Designing a minibinder against a DUF6378 domain-containing protein

The target, a DUF6378 domain-containing protein: MKRAEVLDTAKEYVTKDRAADHGNMEDNFTTIAKYWSNHLGHDVTPIDVGIMMSLLKIARLKGNPYHQDNYVDGAGYLACAGELVDTDG

The starting binder, 70 residues long: SALSPAERERIEARFDALAREAVEVMRRGESAERLDRLVEQLVAIVERYGPFLPPSYARFARGMKNYANN

The two are predicted to dock like this:
Amino acid sequence: MKRAEVLDTAKEYVTKDRAADHGNMEDNFTTIAKYWSNHLGHDVTPIDVGIMMSLLKIARLKGNPYHQDNYVDGAGYLACAGELVDTDG
Amino acid sequence: SALSPAERERIEARFDALAREAVEVMRRGESAERLDRLVEQLVAIVERYGPFLPPSYARFARGMKNYANN
């Protein structure tokens, strides 16, 4: 898969297909952040969750660089986290 | 309750230690295999003891399963 195809696929997932299948990505990060912050007694933010989702994909790629879905997913999650910085501020 | 106060405290302390380690593993971008094992242990505690624990335990584990499955 060429670099442009990775980015185009990630764009489709986070703008069209992922929203239809998974609901709003920001709501998912927000829900996870609330659950973990409430239990741990300290802040985990939706931005933190988005960054950590991207890091999980990188960790999976370190174990198997041939799982190509993880390149697409990592790029997509990082883009979603970046958008939350704009709306958070 | 099927749990004594001392038993509940030990289970909660174990869960909380595993939960803090799991978040640290995620923040460092460490081994996905280590994270999977931590999530399995967190889920197992909730499956066995969840009805006897505050609801935040099940919610935390649900968040972990959701995170790990994406």

The site is mostly helical. The target offers a nonpolar patch that includes I32, Y35, W36, L40, M52, M53 and L56, along with polar or charged residues such as N28, H39, D48, K57, R60 and K62. The binder has three helices and meets this surface chiefly with its first and third.

All structures and outcomes here are computed predictions, and none has been measured. Each design makes its swaps in the working design, the best one so far, which at first is the starting binder.

Binder D16 in helix 1 hydrogen-bonds to target H39, while binder R20 grazes target L40. In which direction does D16P/R20W push binding?

Prediction: Sharply downward. No reliable bound pose emerges. Proline probably disrupts the helix as well as removing the hydrogen bond, though the bulky tryptophan may share the blame.

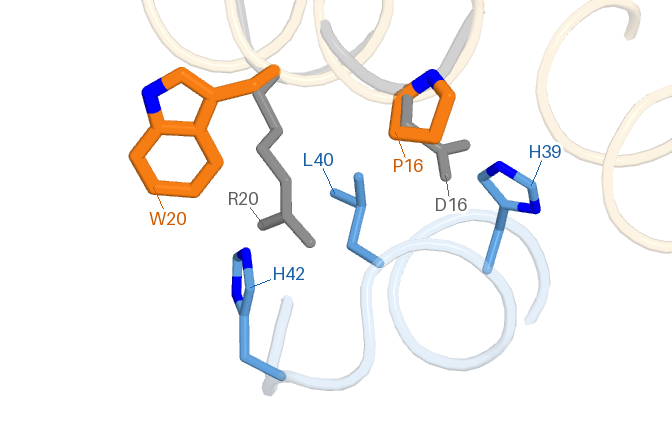
D16P/R20W overlaid on the earlier pose near target H39, L40 and H42, with old side chains gray, new ones orange and target residues blue. Each close-up shows one of several predicted models, with close polar atoms joined by dashes; only those that persist from model to model count as bonds in the text.

Binder Y57 in helix 3 rests against target H39. N70, the binder's last residue, touches target M53 and hydrogen-bonds to target Y77 and, through the backbone, K57. Does Y57K/N70D help, hurt or do neither?

Prediction: It hurts badly, leaving the binder's placement uncertain. Both swaps put a charge where a neutral residue sits against the target, and either could be costly.

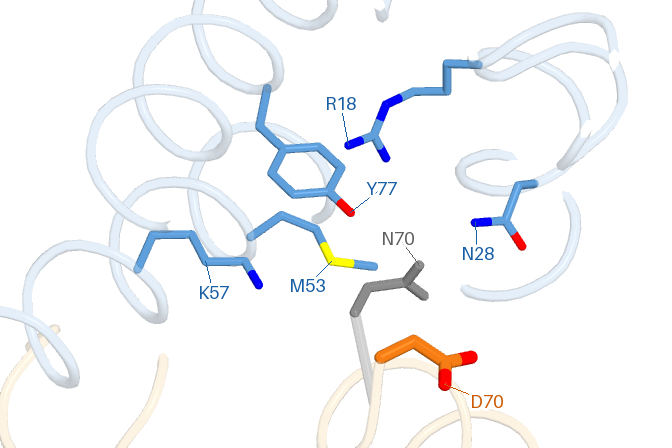
N70D overlaid on the earlier pose, near target M53, K57 and Y77.

In binder helix 3, S56 hydrogen-bonds to target H39, and F60 nestles against target W36, H39 and L40. Is S56H/F60V worse at binding than the working design?

Prediction: Yes, far worse, with no convincing complex. Valine probably cannot fill the ring's space, and histidine may crowd target H39, but their effects cannot be separated.

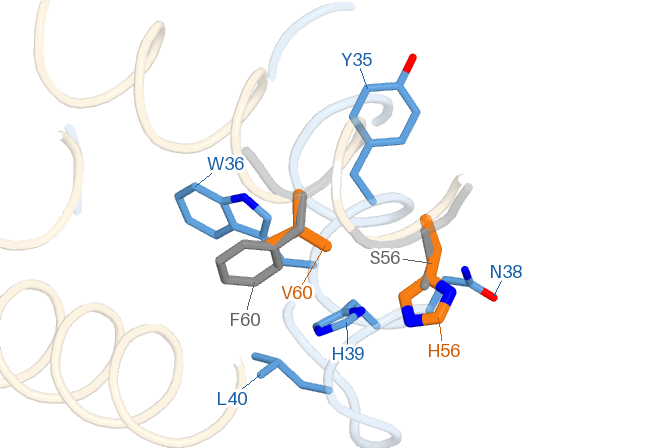
S56H/F60V overlaid on the earlier pose, beside target W36, H39 and L40.

Binder E30, in the loop after helix 1, brushes target A59, and binder R62 in helix 3 brushes target Y35. How would E30D/R62E change the interaction?

Prediction: It would strengthen it, and both swaps enter the working design. D30 only grazes target K62 and E62 only grazes target Y35, so direct contacts do not explain the gain.

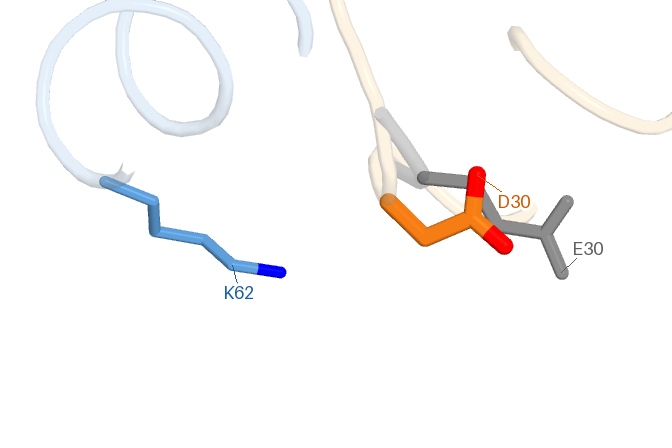
E30D beside target K62.

Binder loop residue G29 lightly touches target L55, A59 and K62. Binder N70 lies against target M53, with backbone hydrogen bonds to target K57 and Y77. Is G29Y/N70T neutral for binding?

Prediction: No, it is very detrimental, and no dependable pose remains. The loop may need glycine's flexibility, or branched threonine may fit poorly at the chain's end.

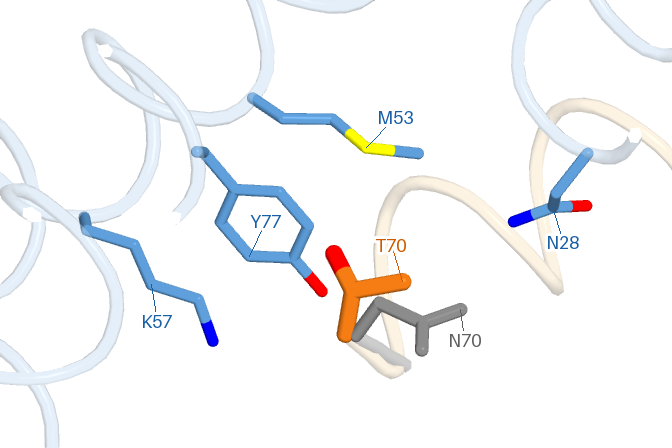
N70T with target N28, M53, K57 and Y77.

Binder G63 in helix 3 makes faint contact with target I32, Y35 and W36. Which way does G63L move binding?

Prediction: Steeply downward. The binder can no longer be placed with confidence. Having no side chain here probably lets the helix lie close to the target, and leucine would wedge them apart.

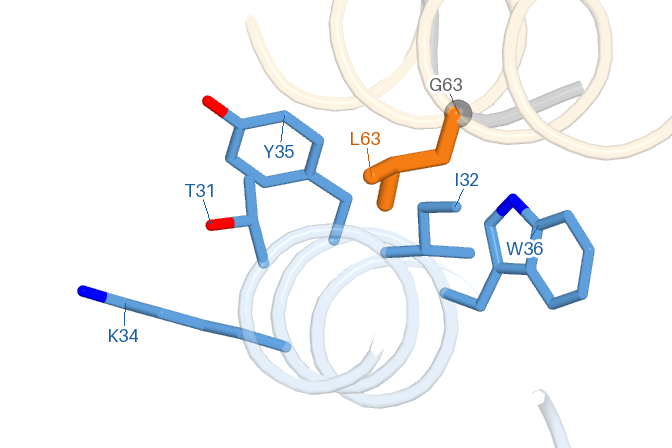
G63L overlaid on the earlier pose, facing target I32, Y35 and W36.

The binder's terminal N70 contacts target M53, K57 and Y77. How would you rate N70Q: helpful, harmful or neutral?

Prediction: Harmful. Q70 still reaches the same partners and adds packing against target Y77, but binder N66 loses its hydrogen bond to target N28. The longer amide may shift the end of helix 3.

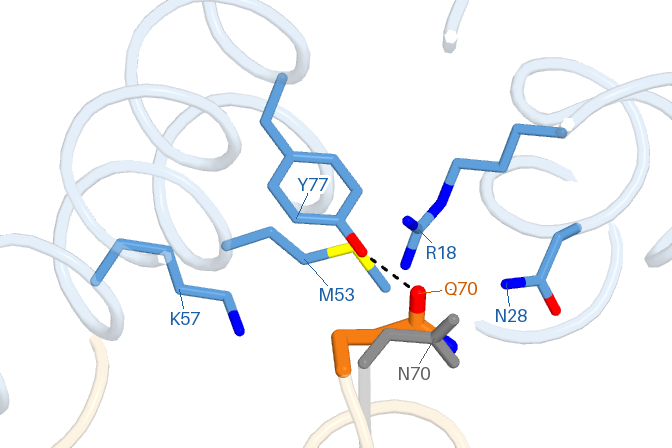
N70Q among target N28, M53, K57 and Y77.

Binder S56, early in helix 3, both touches and hydrogen-bonds to target H39. Does S56G bind less well than the working design?

Prediction: Yes, it is worse. G56 hardly reaches target H39, binder N66 loses its bond to target N28, and binder N70 comes off target M53. Serine's small polar side chain probably helps seat the whole helix.

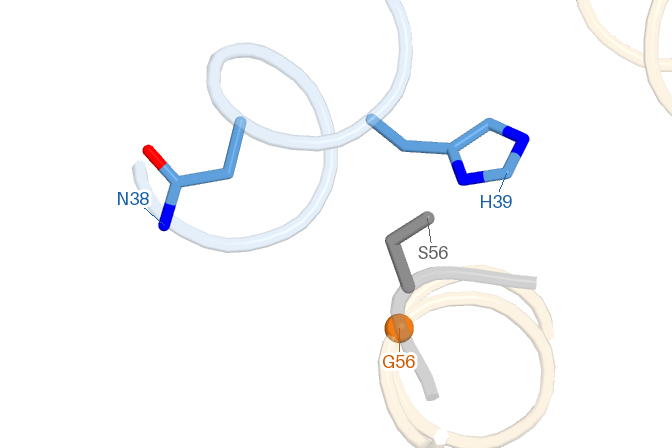
S56G next to target N38 and H39.

Binder F60 presses its ring against target W36, H39 and L40 and makes a backbone hydrogen bond to that tryptophan. What would F60K do to the interaction?

Prediction: It would weaken it greatly, leaving no credible pose. A flexible, charged side chain is probably a poor substitute for a ring in this largely nonpolar spot.

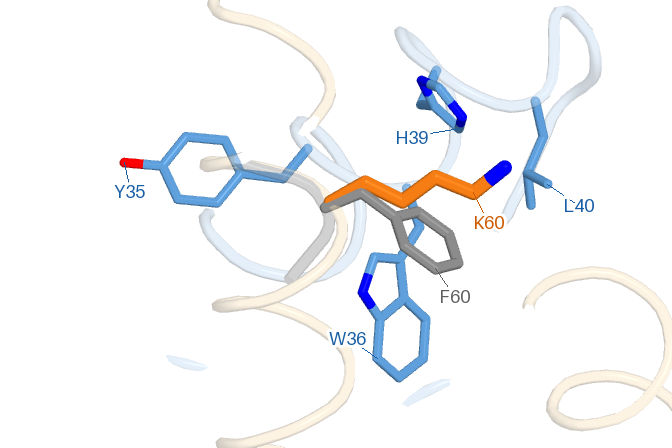
F60K overlaid on the earlier pose, against target W36, H39 and L40.

In binder helix 3, R59 leans on target Y35. Binder Y67 sits among target W36, M52, M53 and L56, hydrogen-bonding to the M52 backbone. Is R59L/Y67L a neutral change?

Prediction: No, it is detrimental. L59 keeps target Y35, but L67 loses target M52. Binder R27 gains packing on that methionine, while binder N70 leaves target M53. Leucine may be too small for position 67, although neither swap is tested alone.

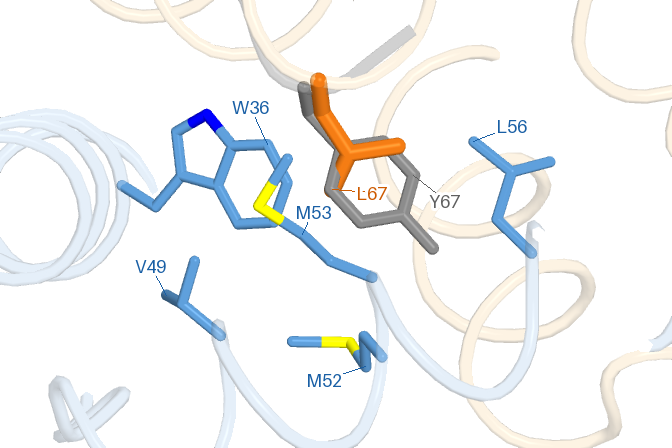
Y67L among target W36, M52, M53 and L56.

Binder N66, late in helix 3, hydrogen-bonds to target N28 and touches target I32. In which direction does N66I push binding?

Prediction: Upward, and the swap is carried forward. I66 packs against both target residues, and binder G29 gains a backbone hydrogen bond to target K62. Nonpolar packing seems worth more here than the amide's hydrogen bond, for which water can compete.

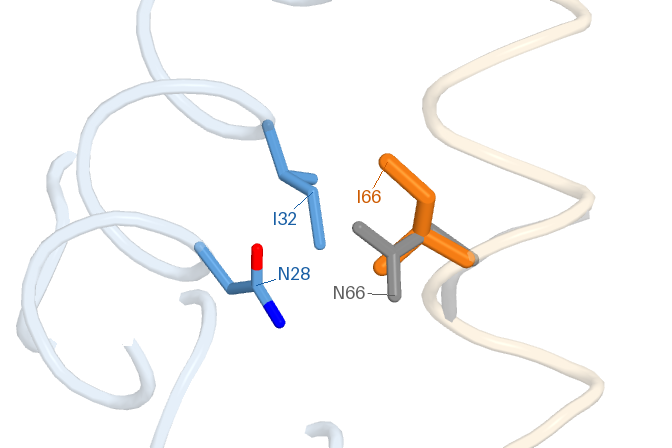
N66I beside target N28 and I32.

Binder F60 still lies against target W36, H39 and L40. Does F60Y, which adds a hydroxyl, help, hurt or do neither?

Prediction: It hurts a great deal. Y60 keeps those neighbors but loses the backbone hydrogen bond to target W36, and a backbone bond from binder D30 to target K62 goes too. The spot may have no room for a hydroxyl, or no partner for it.

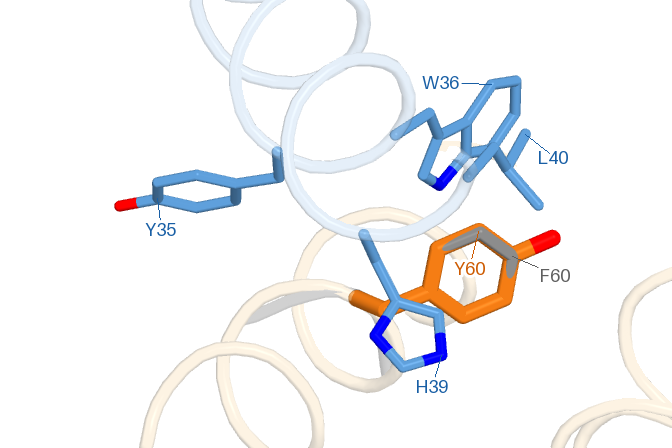
F60Y with target Y35, W36, H39 and L40.

In binder helix 1, M26 contacts target W36 and M52, while R27 now only skims target V44, D48, M52 and L55. Is M26F/R27E a poorer binder than the working design?

Prediction: Yes, much poorer. F26 retains only target M52, E27 finds no lasting contact, and binder G29 and D30 lose their backbone bonds to target K62. The rigid ring may fit badly, and target D48 may repel the glutamate.

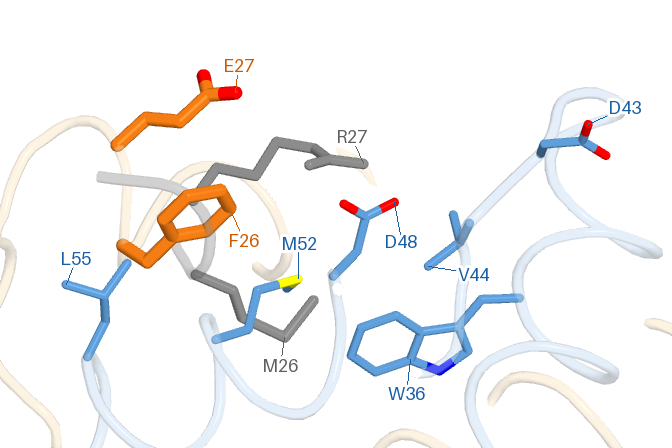
M26F/R27E near target W36, D48, M52 and L55.

Binder F60 meets target W36, H39 and L40, and binder N70 meets target M53, K57 and Y77. How would F60Y/N70D change the interaction?

Prediction: It would weaken it severely, with no trustworthy pose left. F60Y is already damaging alone, so this says little about aspartate except that it offers no rescue.

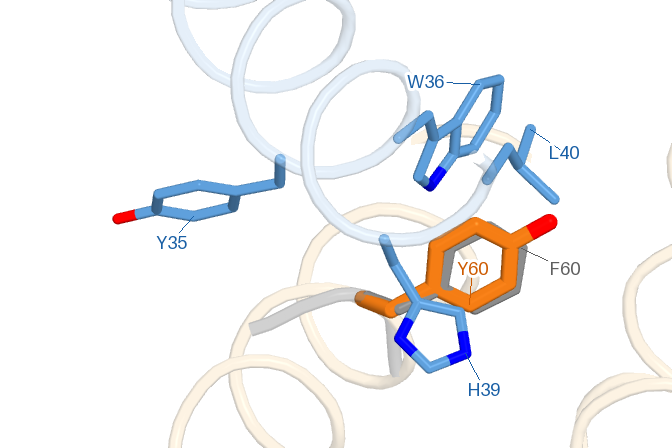
F60Y overlaid on the earlier pose, near target W36, H39 and L40.

Binder M26 and Y67 both touch target W36 and M52. The tyrosine also contacts target M53 and L56 and hydrogen-bonds to the target's M52 backbone. Is M26A/Y67F neutral as far as binding goes?

Prediction: No, it is beneficial, and both swaps join the working design. A26 keeps only target M52. F67 gives up the hydrogen bond but retains its packing and adds target I32. Binder V23 now reaches target W36, and binder R27 rests on target M52 and forms a salt bridge with target D48. Backbone hydrogen bonds from binder G29, D30 and F60 disappear. Trimming these side chains may let the surfaces settle into a better fit, though neither swap can take the credit alone.

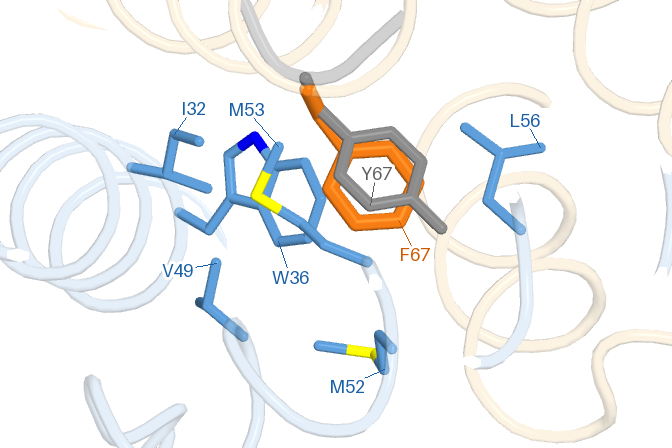
Y67F among target I32, W36, M52, M53 and L56.

Binder D16 hydrogen-bonds to target H39, and binder I66 covers target N28 and I32. Which way does D16E/I66A send binding?

Prediction: Downward. E16 keeps the bond and adds packing against target H39, but A66 touches only target I32, and a salt bridge from binder D36 to target R60 breaks. Lost bulk at position 66 is a plausible cause, though E16 may contribute.

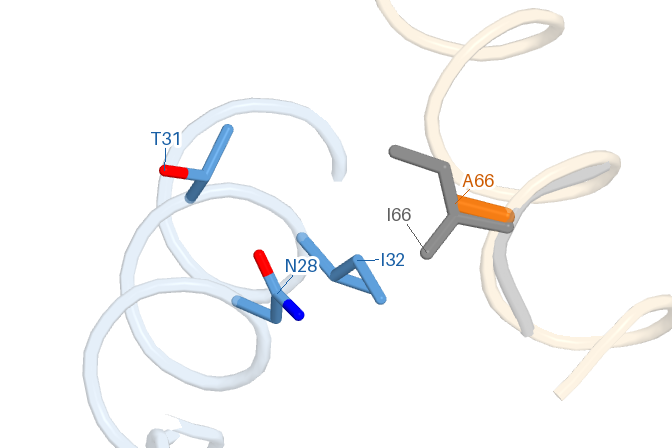
I66A beside target N28, T31 and I32.

In binder helix 3, M64 rests on target W36 and I66 on target N28 and I32. How would you rate M64W/I66H: helpful, harmful or neutral?

Prediction: Very harmful. W64 still meets target W36, but H66 scarcely reaches its neighbors. Binder F60 regains its backbone bond, yet binder V23 and L35 come off target W36 and L56 respectively, and binder N70 loses its backbone bond to target Y77. The large tryptophan may pry the surfaces apart, and polar histidine may pack less well than isoleucine.

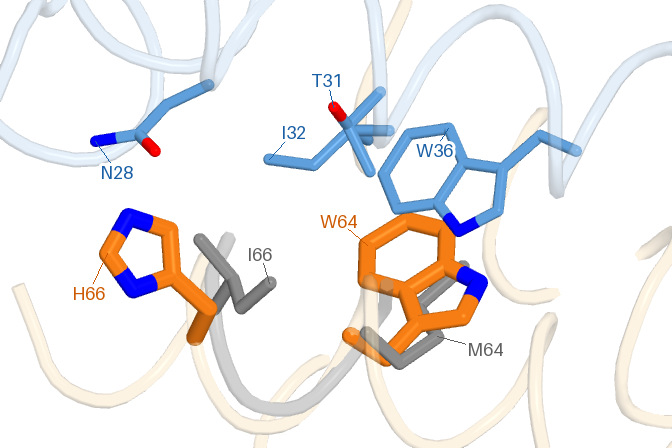
M64W/I66H with target N28, T31, I32 and W36.

Binder R27 pairs with target D48 and lies on target M52, while binder N70 makes backbone hydrogen bonds to target K57 and Y77. Is R27L/N70Y worse at binding than the working design?

Prediction: Yes, it is worse. L27 keeps target M52 but cannot form the salt bridge, and Y70 has no consistent contact with the target. Either loss could account for the decline.

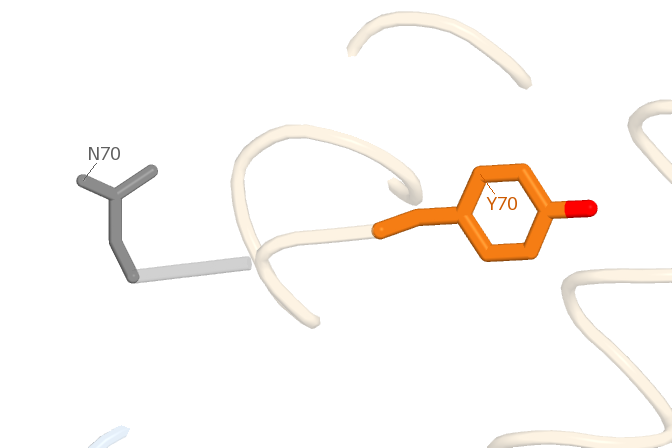
N70Y, with the old binder overlaid on the new pose and no target residue close enough to draw.

The best design overall carries M26A/E30D/R62E/N66I/Y67F and is predicted to bind far better than the starting binder, with a confidently modelled interface.

Its sequence: SALSPAERERIEARFDALAREAVEVARRGDSAERLDRLVEQLVAIVERYGPFLPPSYARFAEGMKIFANN

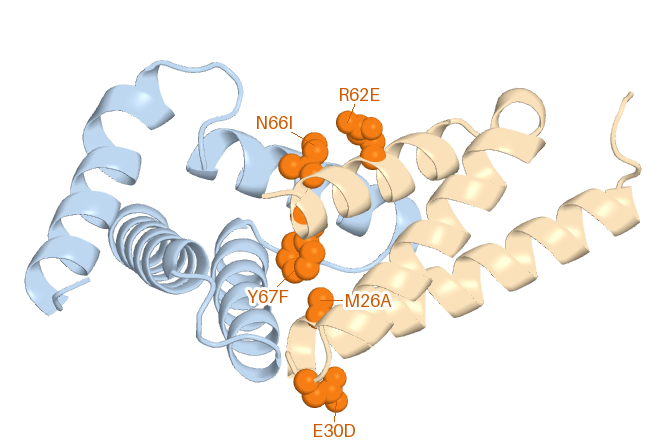
The whole final complex, with the target pale blue, the binder pale orange and side chains that differ from the start as orange spheres.

For this target, the predictions favor a close-fitting nonpolar face on binder helix 3. That means phenylalanine at 60 against target W36, H39 and L40, phenylalanine at 67 against target I32, W36, M52, M53 and L56, and isoleucine at 66 over target N28 and I32. Glycine at 63 appears to allow the close approach. Binder V23 and M64 add packing on target W36, and alanine at binder position 26 does well together with F67.

Around this core, the predictions favor keeping the polar contacts: binder D16 and S56 with target H39, binder R27 with target D48, binder D36 with target R60, and binder N70 with target K57 and Y77. The acidic binder pair D30 and E62 is also favored, for reasons the contacts leave open.

Single swaps in the binder argue against a positive charge or hydroxyl at 60, bulk at 63, glycine at 56 and a longer amide at 70. Paired swaps warn, less certainly, against proline in helix 1, large rings at 26, 29 or 64, losing the arginine at 27, a small or polar residue at 66, and giving up the ring at 67.